Interviewer: A tyrosine sits on a helix of our target, a Death-on-curing family protein from Spirochaetota, beside a patch of aliphatic side chains. The binder is a nanobody.

Target: MRRISVGQVLLIHKYLIEVSGGVDGIRDYRLLDSAVQAPFQTFDGEDLYPGSMRKAAALCFGLIQNHPFIDGNKRIGVHVLDVFLQINGIHLQYSDEALVELGFSVADGMWGFAEILAWISRHTSDAAL

Starting nanobody: EVQLVESGGGLVQPGGSLRLSCAASGFTISSGGTIGWVRRAPGKGEELVAYIIPFLGITDYADSVKGRFTISADISKNTAYLQMNSLRVEDTAVYYCAKYEGLFGLRSAHWGQGTLVTVSS

Predicted starting complex, target first:
Amino acid sequence: MRRISVGQVLLIHKYLIEVSGGVDGIRDYRLLDSAVQAPFQTFDGEDLYPGSMRKAAALCFGLIQNHPFIDGNKRIGVHVLDVFLQINGIHLQYSDEALVELGFSVADGMWGFAEILAWISRHTSDAAL
Amino acid sequence: EVQLVESGGGLVQPGGSLRLSCAASGFTISSGGTIGWVRRAPGKGEELVAYIIPFLGITDYADSVKGRFTISADISKNTAYLQMNSLRVEDTAVYYCAKYEGLFGLRSAHWGQGTLVTVSS
């Protein structure tokens, strides 16, 4: 399974700020690192988040909820989810509105892990690479 | 305006090699999202054979070409490449360079004009 590094998340965040605005900067590096590493944690030798879809949902949730950046926490959460799935062979198809809804619903506390996972399932494409 | 110009296609024998080029203008490949190579064989649909996300250092390949094709980018020339080795008759297609909409998705693309690759004895 291919992973996204903290360094790659920082590159994506910088790009998102440049294209769509906001203040660049990390609010809390430890919360950033925690959000990136948490999906790969085990409990009693078992994955807490088995499979790519569950790990992607945990990445999105952690990045948005931990609020590690000054700005762009919604955007980084949904885009890191998409990149992680793509590099693991899962291709999403969604409108801009659906992606925005995902980001806001998680940030507002209306959607948790289960709702993010359901959103992924609804937007998975059958197209293969 | 985004433009992609493919070159390097031609006639080659099985087992041979070709290098396709995709000269980009209207955007910078080092700061853009995903660039891919898509092929259309006669009577068949589209196949994404390779993609690159240059600033993340990410590449991937279709199983049909893995180990034989290599995608790369030259930032100084604003150009992407597809090195095709150990070519087979099944690789015969028109090859298109594509720039995808969005940052990292494989949705909606700007296409080049295509370059024909014919693998035949």

How does the nanobody meet that tyrosine?

Designer: Its Phe55, in CDR2, lies against the tyrosine, target Tyr15, as does Leu103 in CDR3. Numbering is sequential along each chain and follows no antibody scheme. All structures and binding changes here are computed predictions, unconfirmed by measurement.

Interviewer: What happens with Phe55Gly+Gly105Ala?

Designer: Phe55 rests on target Leu11 and Tyr15, while Gly105 grazes target Asp82 and Gln86. The pair scores far below the start, which remains the current lead. No reliable pose emerges. Losing the ring probably uncovers a hydrophobic patch, though the alanine may contribute.

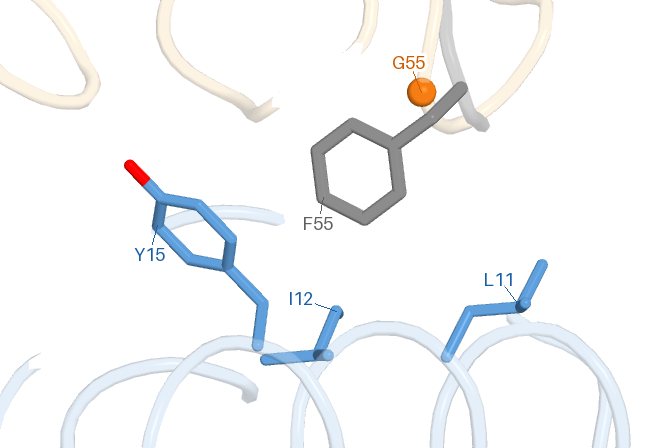
Phe55Gly laid onto the earlier pose near target Leu11, Ile12 and Tyr15, with the old side chain gray, the new residue orange and the target blue. Only one of the repeated predictions is pictured each time, with dashes for its possible hydrogen bonds; the discussion ignores those that don't recur across predictions.

Interviewer: And Ser30Asn+Pro54Val+Phe55Leu?

Designer: Of these, only Phe55 has steady contacts, with target Leu11 and Tyr15. This round is predicted to improve binding and becomes the current lead. Leu55 lies against Tyr15, while Asn30 and Val54 find no lasting partner. Leucine may fit the helix better, or replacing proline may relax CDR2.

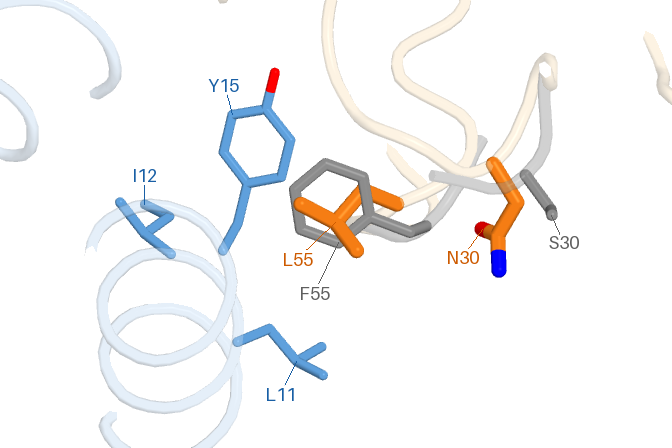
Phe55Leu and Ser30Asn, with target Leu11, Ile12 and Tyr15.

Interviewer: What about Glu101Gly+Ala109Pro, in CDR3?

Designer: Neither old residue steadily touches the target. The pair is computed to be favorable and is carried forward. The pose shifts: Pro109 meets target Leu129, and binder Thr34 hydrogen-bonds to target Gln86, while Leu103 leaves target Tyr15 and Phe104 leaves target Val83. Glycine and proline plausibly reshape the loop together.

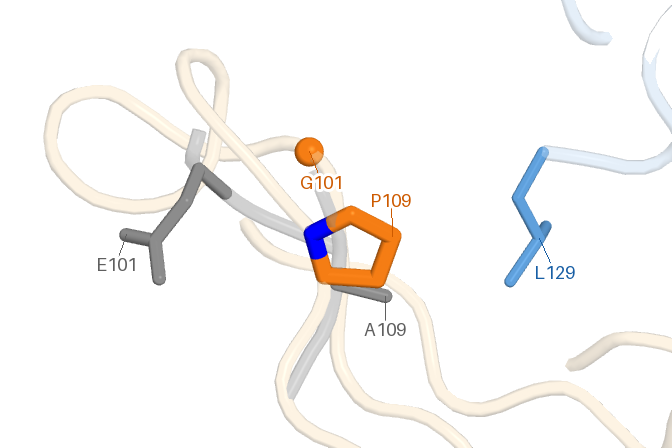
Ala109Pro and Glu101Gly with target Leu129, the old binder laid onto the new pose.

Interviewer: How does Tyr100Leu+Leu103Trp fare?

Designer: Tyr100 sits against target Leu129, and Leu103 now against target Arg75. The variant scores far below the current lead. Leu100 keeps its partner and Trp103 reaches target Ile12, Tyr15, His79 and Val83, but Pro109 loses Leu129. The bulky indole may displace the loop despite all it touches.

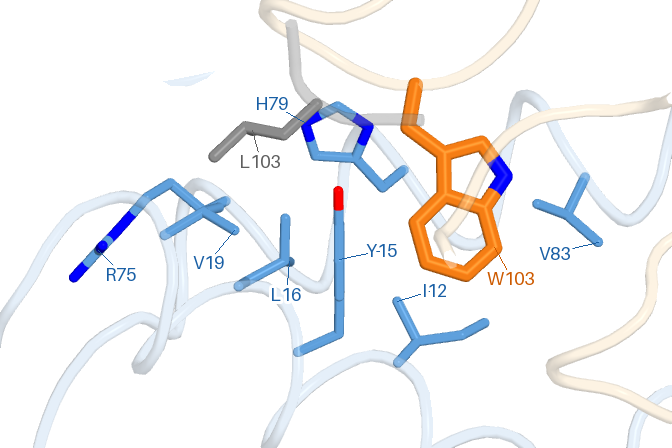
Leu103Trp among target residues including Ile12, Tyr15, Arg75, His79 and Val83.

Interviewer: And Tyr51Phe+Leu103Asn?

Designer: Tyr51, in CDR2, brushes target Arg2, Gln86 and Ile87, and Leu103 leans on target Arg75. These changes are predicted to impair binding severely, with no dependable pose to inspect. Removing the hydroxyl or making position 103 polar could be responsible.

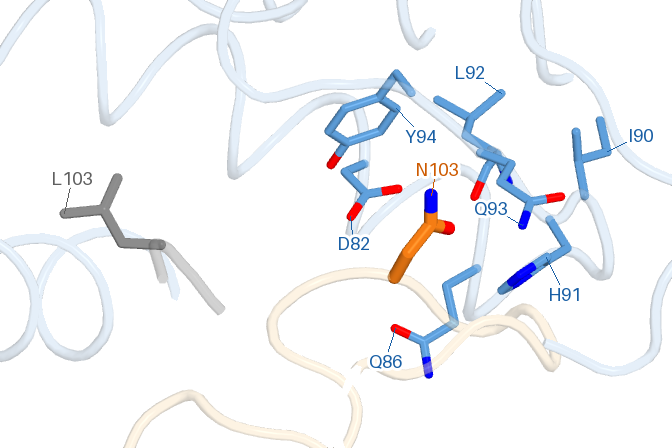
Leu103Asn laid onto the earlier pose, with target residues including Asp82, Gln86 and Tyr94.

Interviewer: What comes of Gly33Ser+Thr34Pro+Gly105Ser?

Designer: The glycines have no steady contacts here, while Thr34, in CDR1, lies against target Gln86 and hydrogen-bonds to it. The combination is computed to be strongly unfavorable, and its pose is uncertain. Proline lacks the hydroxyl and constrains the backbone, but this round alone cannot separate it from the serines.

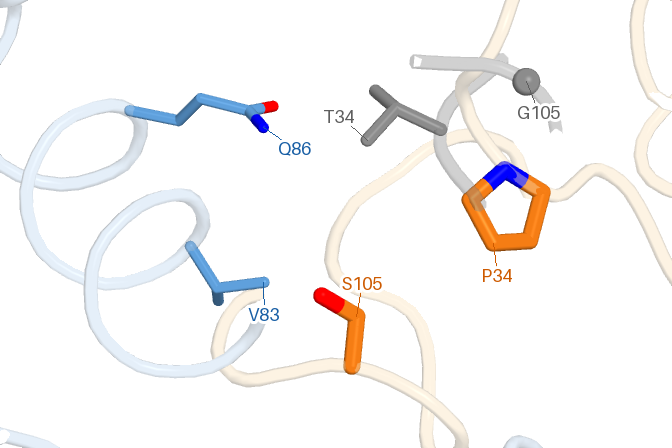
Thr34Pro and Gly105Ser, with target Val83 and Gln86.

Interviewer: How about Ser31Val+Leu103Glu+Phe104Leu?

Designer: Ser31 contacts target Tyr15, Leu103 contacts target Arg75, and Phe104 has no steady partner in this pose. The result scores far below the current lead. Val31 stays on Tyr15, Glu103 only skims it, and Leu104 reaches target Leu16 and Val19. Glutamate forms no salt bridge with Arg75, so it may bring an uncompensated charge to a largely nonpolar surface.

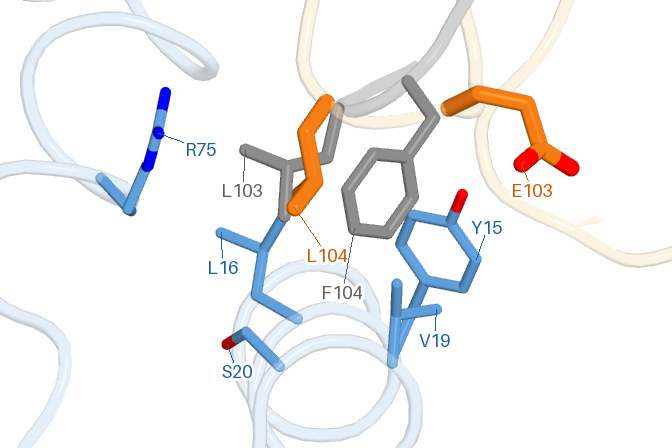
Phe104Leu and Leu103Glu, with target Tyr15, Leu16, Val19, Ser20 and Arg75.

Interviewer: What does Thr28Ser+Ile53Asn+Leu55Phe do?

Designer: Thr28 has no stable contact, Ile53 lightly touches target Val83, Gln86 and Ile87, and Leu55 covers target Leu11 and Tyr15. The round is predicted to impair binding greatly and gives no trustworthy pose. Asparagine may suit those mostly nonpolar neighbors poorly, and the returning ring is also suspect.

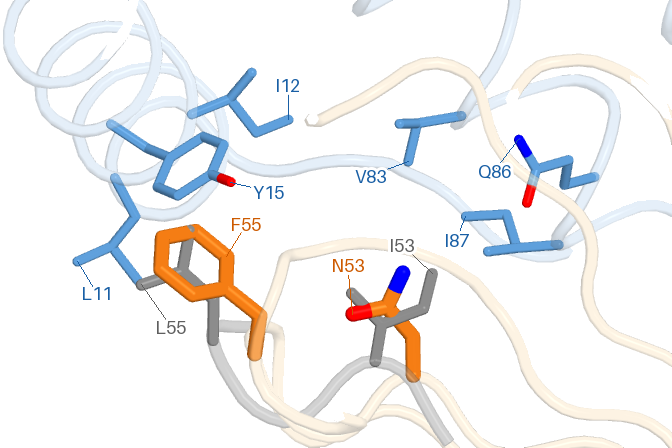
Leu55Phe and Ile53Asn, with target Leu11, Ile12, Tyr15, Val83, Gln86 and Ile87.

Interviewer: And Gly32Ala+Tyr51Gly?

Designer: Gly32 grazes target Tyr15 and His79, and Tyr51 grazes target Arg2, Gln86 and Ile87. This scores below the current lead. Ala32 makes only faint contacts and Gly51 no steady ones. Binder Asp60 loses its salt bridge to Arg2, and framework Leu48 leaves target Leu129. The tyrosine may brace this face of the nanobody.

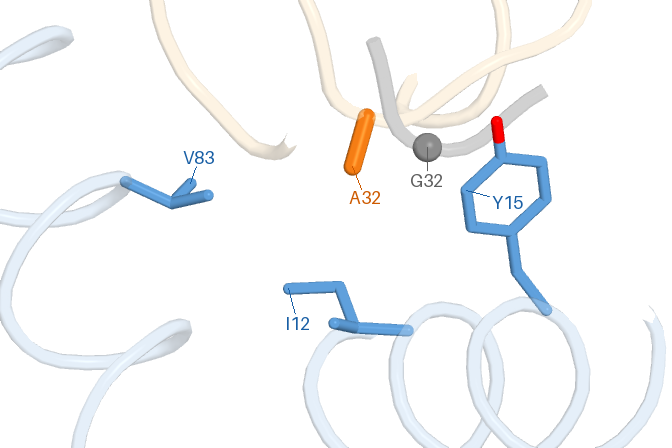
Gly32Ala, with target Ile12, Tyr15 and Val83.

Interviewer: What about Ile53Thr+Arg107Glu?

Designer: Ile53 brushes target Val83, Gln86 and Ile87, and Arg107 just reaches target Tyr94. The pair is computed to be highly unfavorable, with no reliable pose. Glutamate might be repelled by target Asp96, and threonine offers less hydrophobic surface.

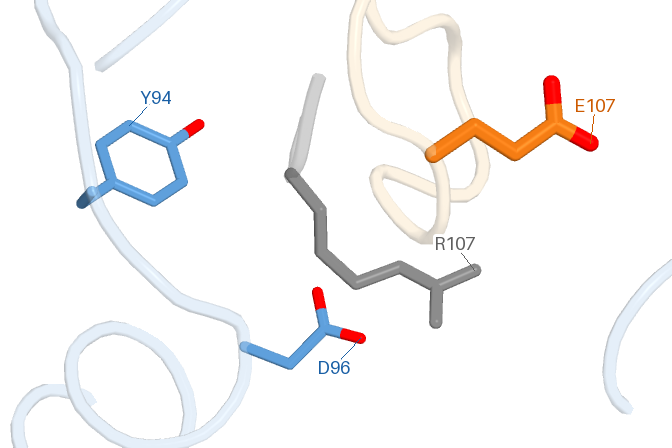
Arg107Glu laid onto the earlier pose, with target Tyr94 and Asp96.

Interviewer: How does Gly33Ser+Gly105Ser compare?

Designer: Neither glycine holds a steady contact. The pair scores above the current lead and replaces it. Ser33 has no lasting partner, and Ser105 skims target Asp82 and Gln86. Elsewhere, Tyr51 hydrogen-bonds to the Gln86 backbone and both Leu55 and Phe104 gain target Ile12, while Thr34 releases Gln86 and Ser31 eases off target Tyr15. The serines probably act through loop shape. Since the earlier variant with these serines differs only by Thr34Pro, the proline accounts for that drop.

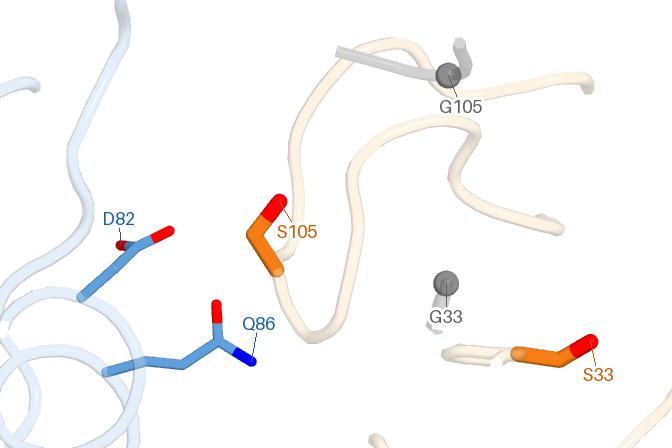
Gly105Ser and Gly33Ser with target Asp82 and Gln86, the old binder laid onto the new pose.

Interviewer: From there, what about Ser31Asp+Thr59Arg?

Designer: Ser31 lightly touches target Tyr15, and Thr59 makes a backbone hydrogen bond to target Arg2. The changes are predicted to impair binding. Arg59 keeps that bond and Asp31 adds a backbone bond to Tyr15, but Leu55 loses target Leu11 and Ile12, and Tyr51 its bond to target Gln86. Those losses seem to outweigh even a regained salt bridge between binder Asp60 and Arg2.

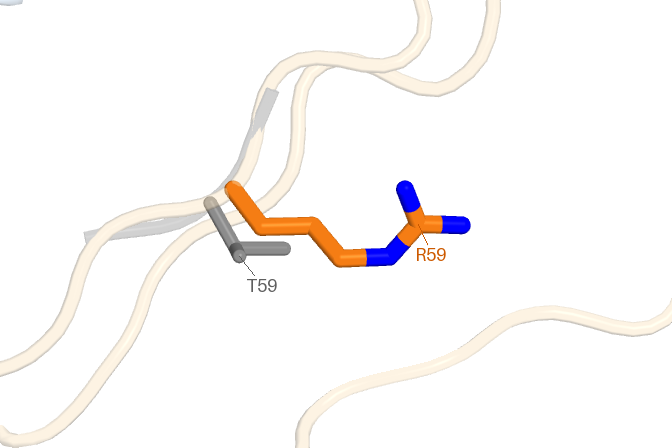
Thr59Arg, with no target residue near enough to be drawn.

Interviewer: And Leu55Phe+Ser105Gly?

Designer: Leu55 spans target Leu11, Ile12 and Tyr15, and Ser105 grazes target Asp82 and Gln86. This scores far below the current lead. Phe55 misses Ile12, Leu56 comes off target Gln8, and Arg107 loses its bond to the backbone of target Tyr94. New salt bridges to target Arg2 and Asp82 apparently cannot compensate for the poorer fit.

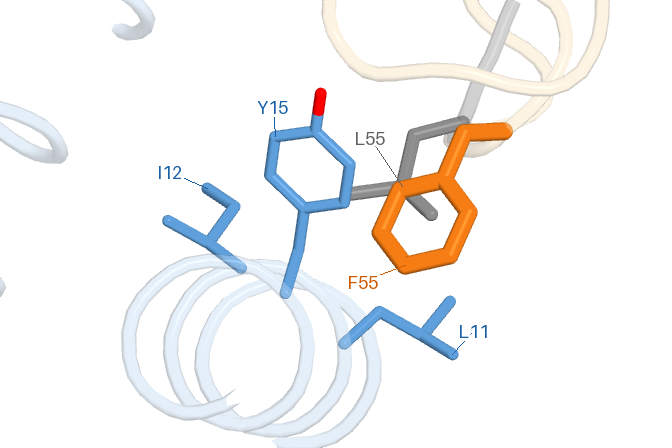
Leu55Phe, with target Leu11, Ile12 and Tyr15.

Interviewer: What happens with Leu106Ser+Arg107Tyr, in CDR3?

Designer: Leu106 lies against target Gln86, His91 and Leu129, with a backbone bond to Gln86. Arg107 rests on target Gln93 and Tyr94 and hydrogen-bonds to the latter. The pair is predicted to impair binding. Ser106 merely grazes target Asp96, and Tyr107 meets target Tyr94 and Ser95 without hydrogen bonds. Losing the leucine's nonpolar bulk and the arginine's bonds probably loosens this end of the loop.

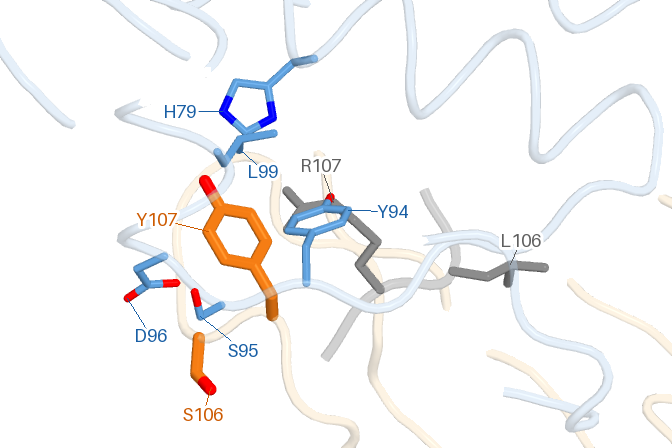
Arg107Tyr and Leu106Ser with target Tyr94, Ser95 and Asp96, the old binder laid onto the new pose.

Interviewer: What of Asn30Ser+Leu55Phe+Ser105Gly?

Designer: Asn30 skims target Tyr15, Leu55 lies across target Leu11, Ile12 and Tyr15, and Ser105 brushes target Asp82 and Gln86. The trio is computed to be strongly unfavorable. Ser30 has no steady contact. As with Leu55Phe+Ser105Gly, Phe55 misses Ile12 and Arg107 loses its bond to the backbone of target Tyr94, so the two shared changes likely drive the result.

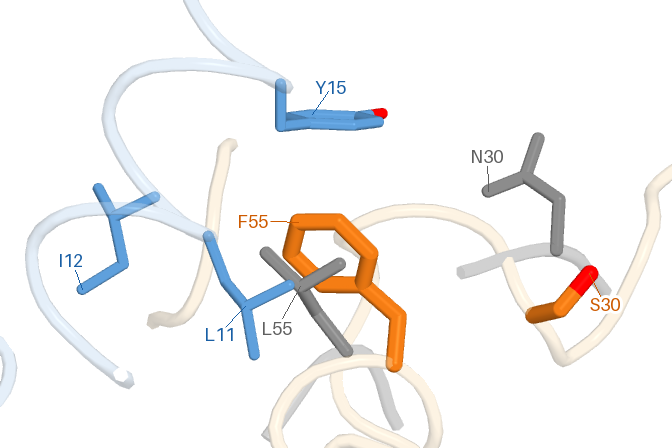
Leu55Phe and Asn30Ser, with target Leu11, Ile12 and Tyr15.

Interviewer: And Ser33Gly+Leu55Phe?

Designer: Ser33 has no stable partner, and Leu55 covers target Leu11, Ile12 and Tyr15. The pair is predicted to impair binding sharply. Phe55 lacks the Ile12 contact, and CDR3 loses packing against target Tyr15, Gln86 and Tyr94. Ser105 is still present, which points toward the rigid ring as the common problem, though that change never comes alone.

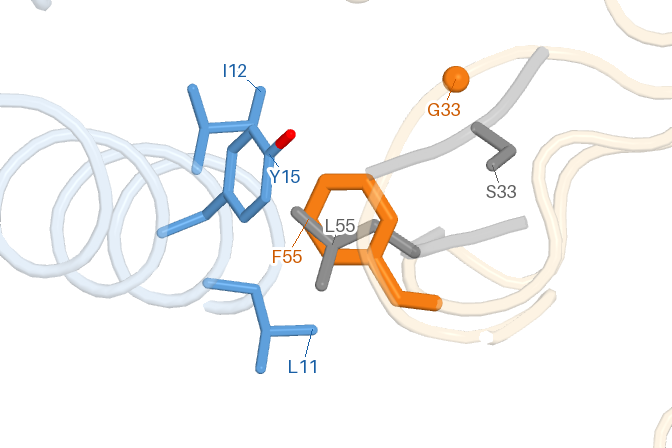
Leu55Phe and Ser33Gly, with target Leu11, Ile12 and Tyr15.

Interviewer: How does Ser31Thr+Leu55Val do?

Designer: Ser31 brushes target Tyr15, and Leu55 rests on the same helical patch. The variant scores below the current lead. Thr31 behaves like serine, but Val55 keeps only Tyr15, and Tyr51 loses its bond to target Gln86. Valine seems too short to span the patch.

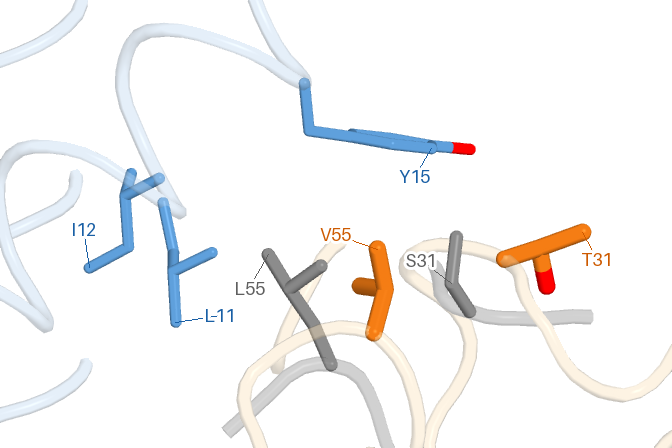
Leu55Val and Ser31Thr, with target Leu11, Ile12 and Tyr15.

Interviewer: And Leu103Met+Phe104Ile?

Designer: Leu103 lies on target His79. Phe104 contacts target Ile12, Tyr15 and Val83 and makes a backbone hydrogen bond to target Gln86. The pair is computed to be very unfavorable. Met103 moves onto Ile12 and Tyr15, Ile104 sits on His79 and Val83 without that bond, and Leu55 loses Ile12. A branched isoleucine probably cannot bridge the helices as the ring does.

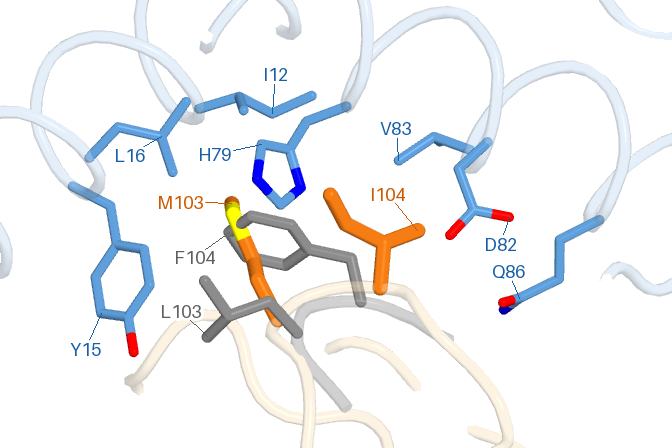
Phe104Ile and Leu103Met, with target residues including Ile12, Tyr15, His79, Val83 and Gln86.

Interviewer: Which design is best overall?

Designer: The one carrying Ser30Asn+Gly33Ser+Pro54Val+Phe55Leu+Glu101Gly+Gly105Ser+Ala109Pro. It scores far above the start, with a confidently predicted interface.

Final nanobody: EVQLVESGGGLVQPGGSLRLSCAASGFTINSGSTIGWVRRAPGKGEELVAYIIVLLGITDYADSVKGRFTISADISKNTAYLQMNSLRVEDTAVYYCAKYGGLFSLRSPHWGQGTLVTVSS

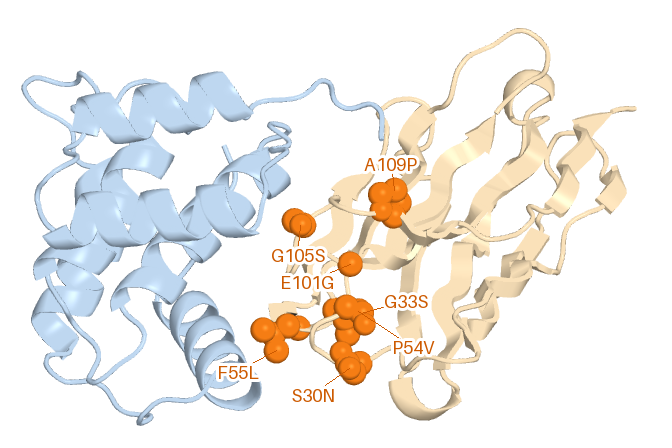
The final complex, target pale blue and binder pale orange, with side chains that differ from the start as orange spheres.

Interviewer: So what does this target want from a binder?

Designer: The predictions favor fitted hydrophobic side chains over target Leu11, Ile12 and Tyr15: leucines at binder positions 55 and 56, and phenylalanine at 104, with Leu103 alongside on target His79. They favor Tyr51 and the CDR3 backbone hydrogen-bonding to target Gln86, Leu106 and hydrophobic framework residues around target Leu129, and Arg107 bonding to target Tyr94. The serines at 33 and 105, and Gly101 with Pro109, are favored as pairs, probably for loop shape. The predictions disfavor proline at 34 and, less certainly because the changes come in groups, a ring or short side chain at 55, polar residues at 53, and replacements at 51, 103, 104, 106 or 107.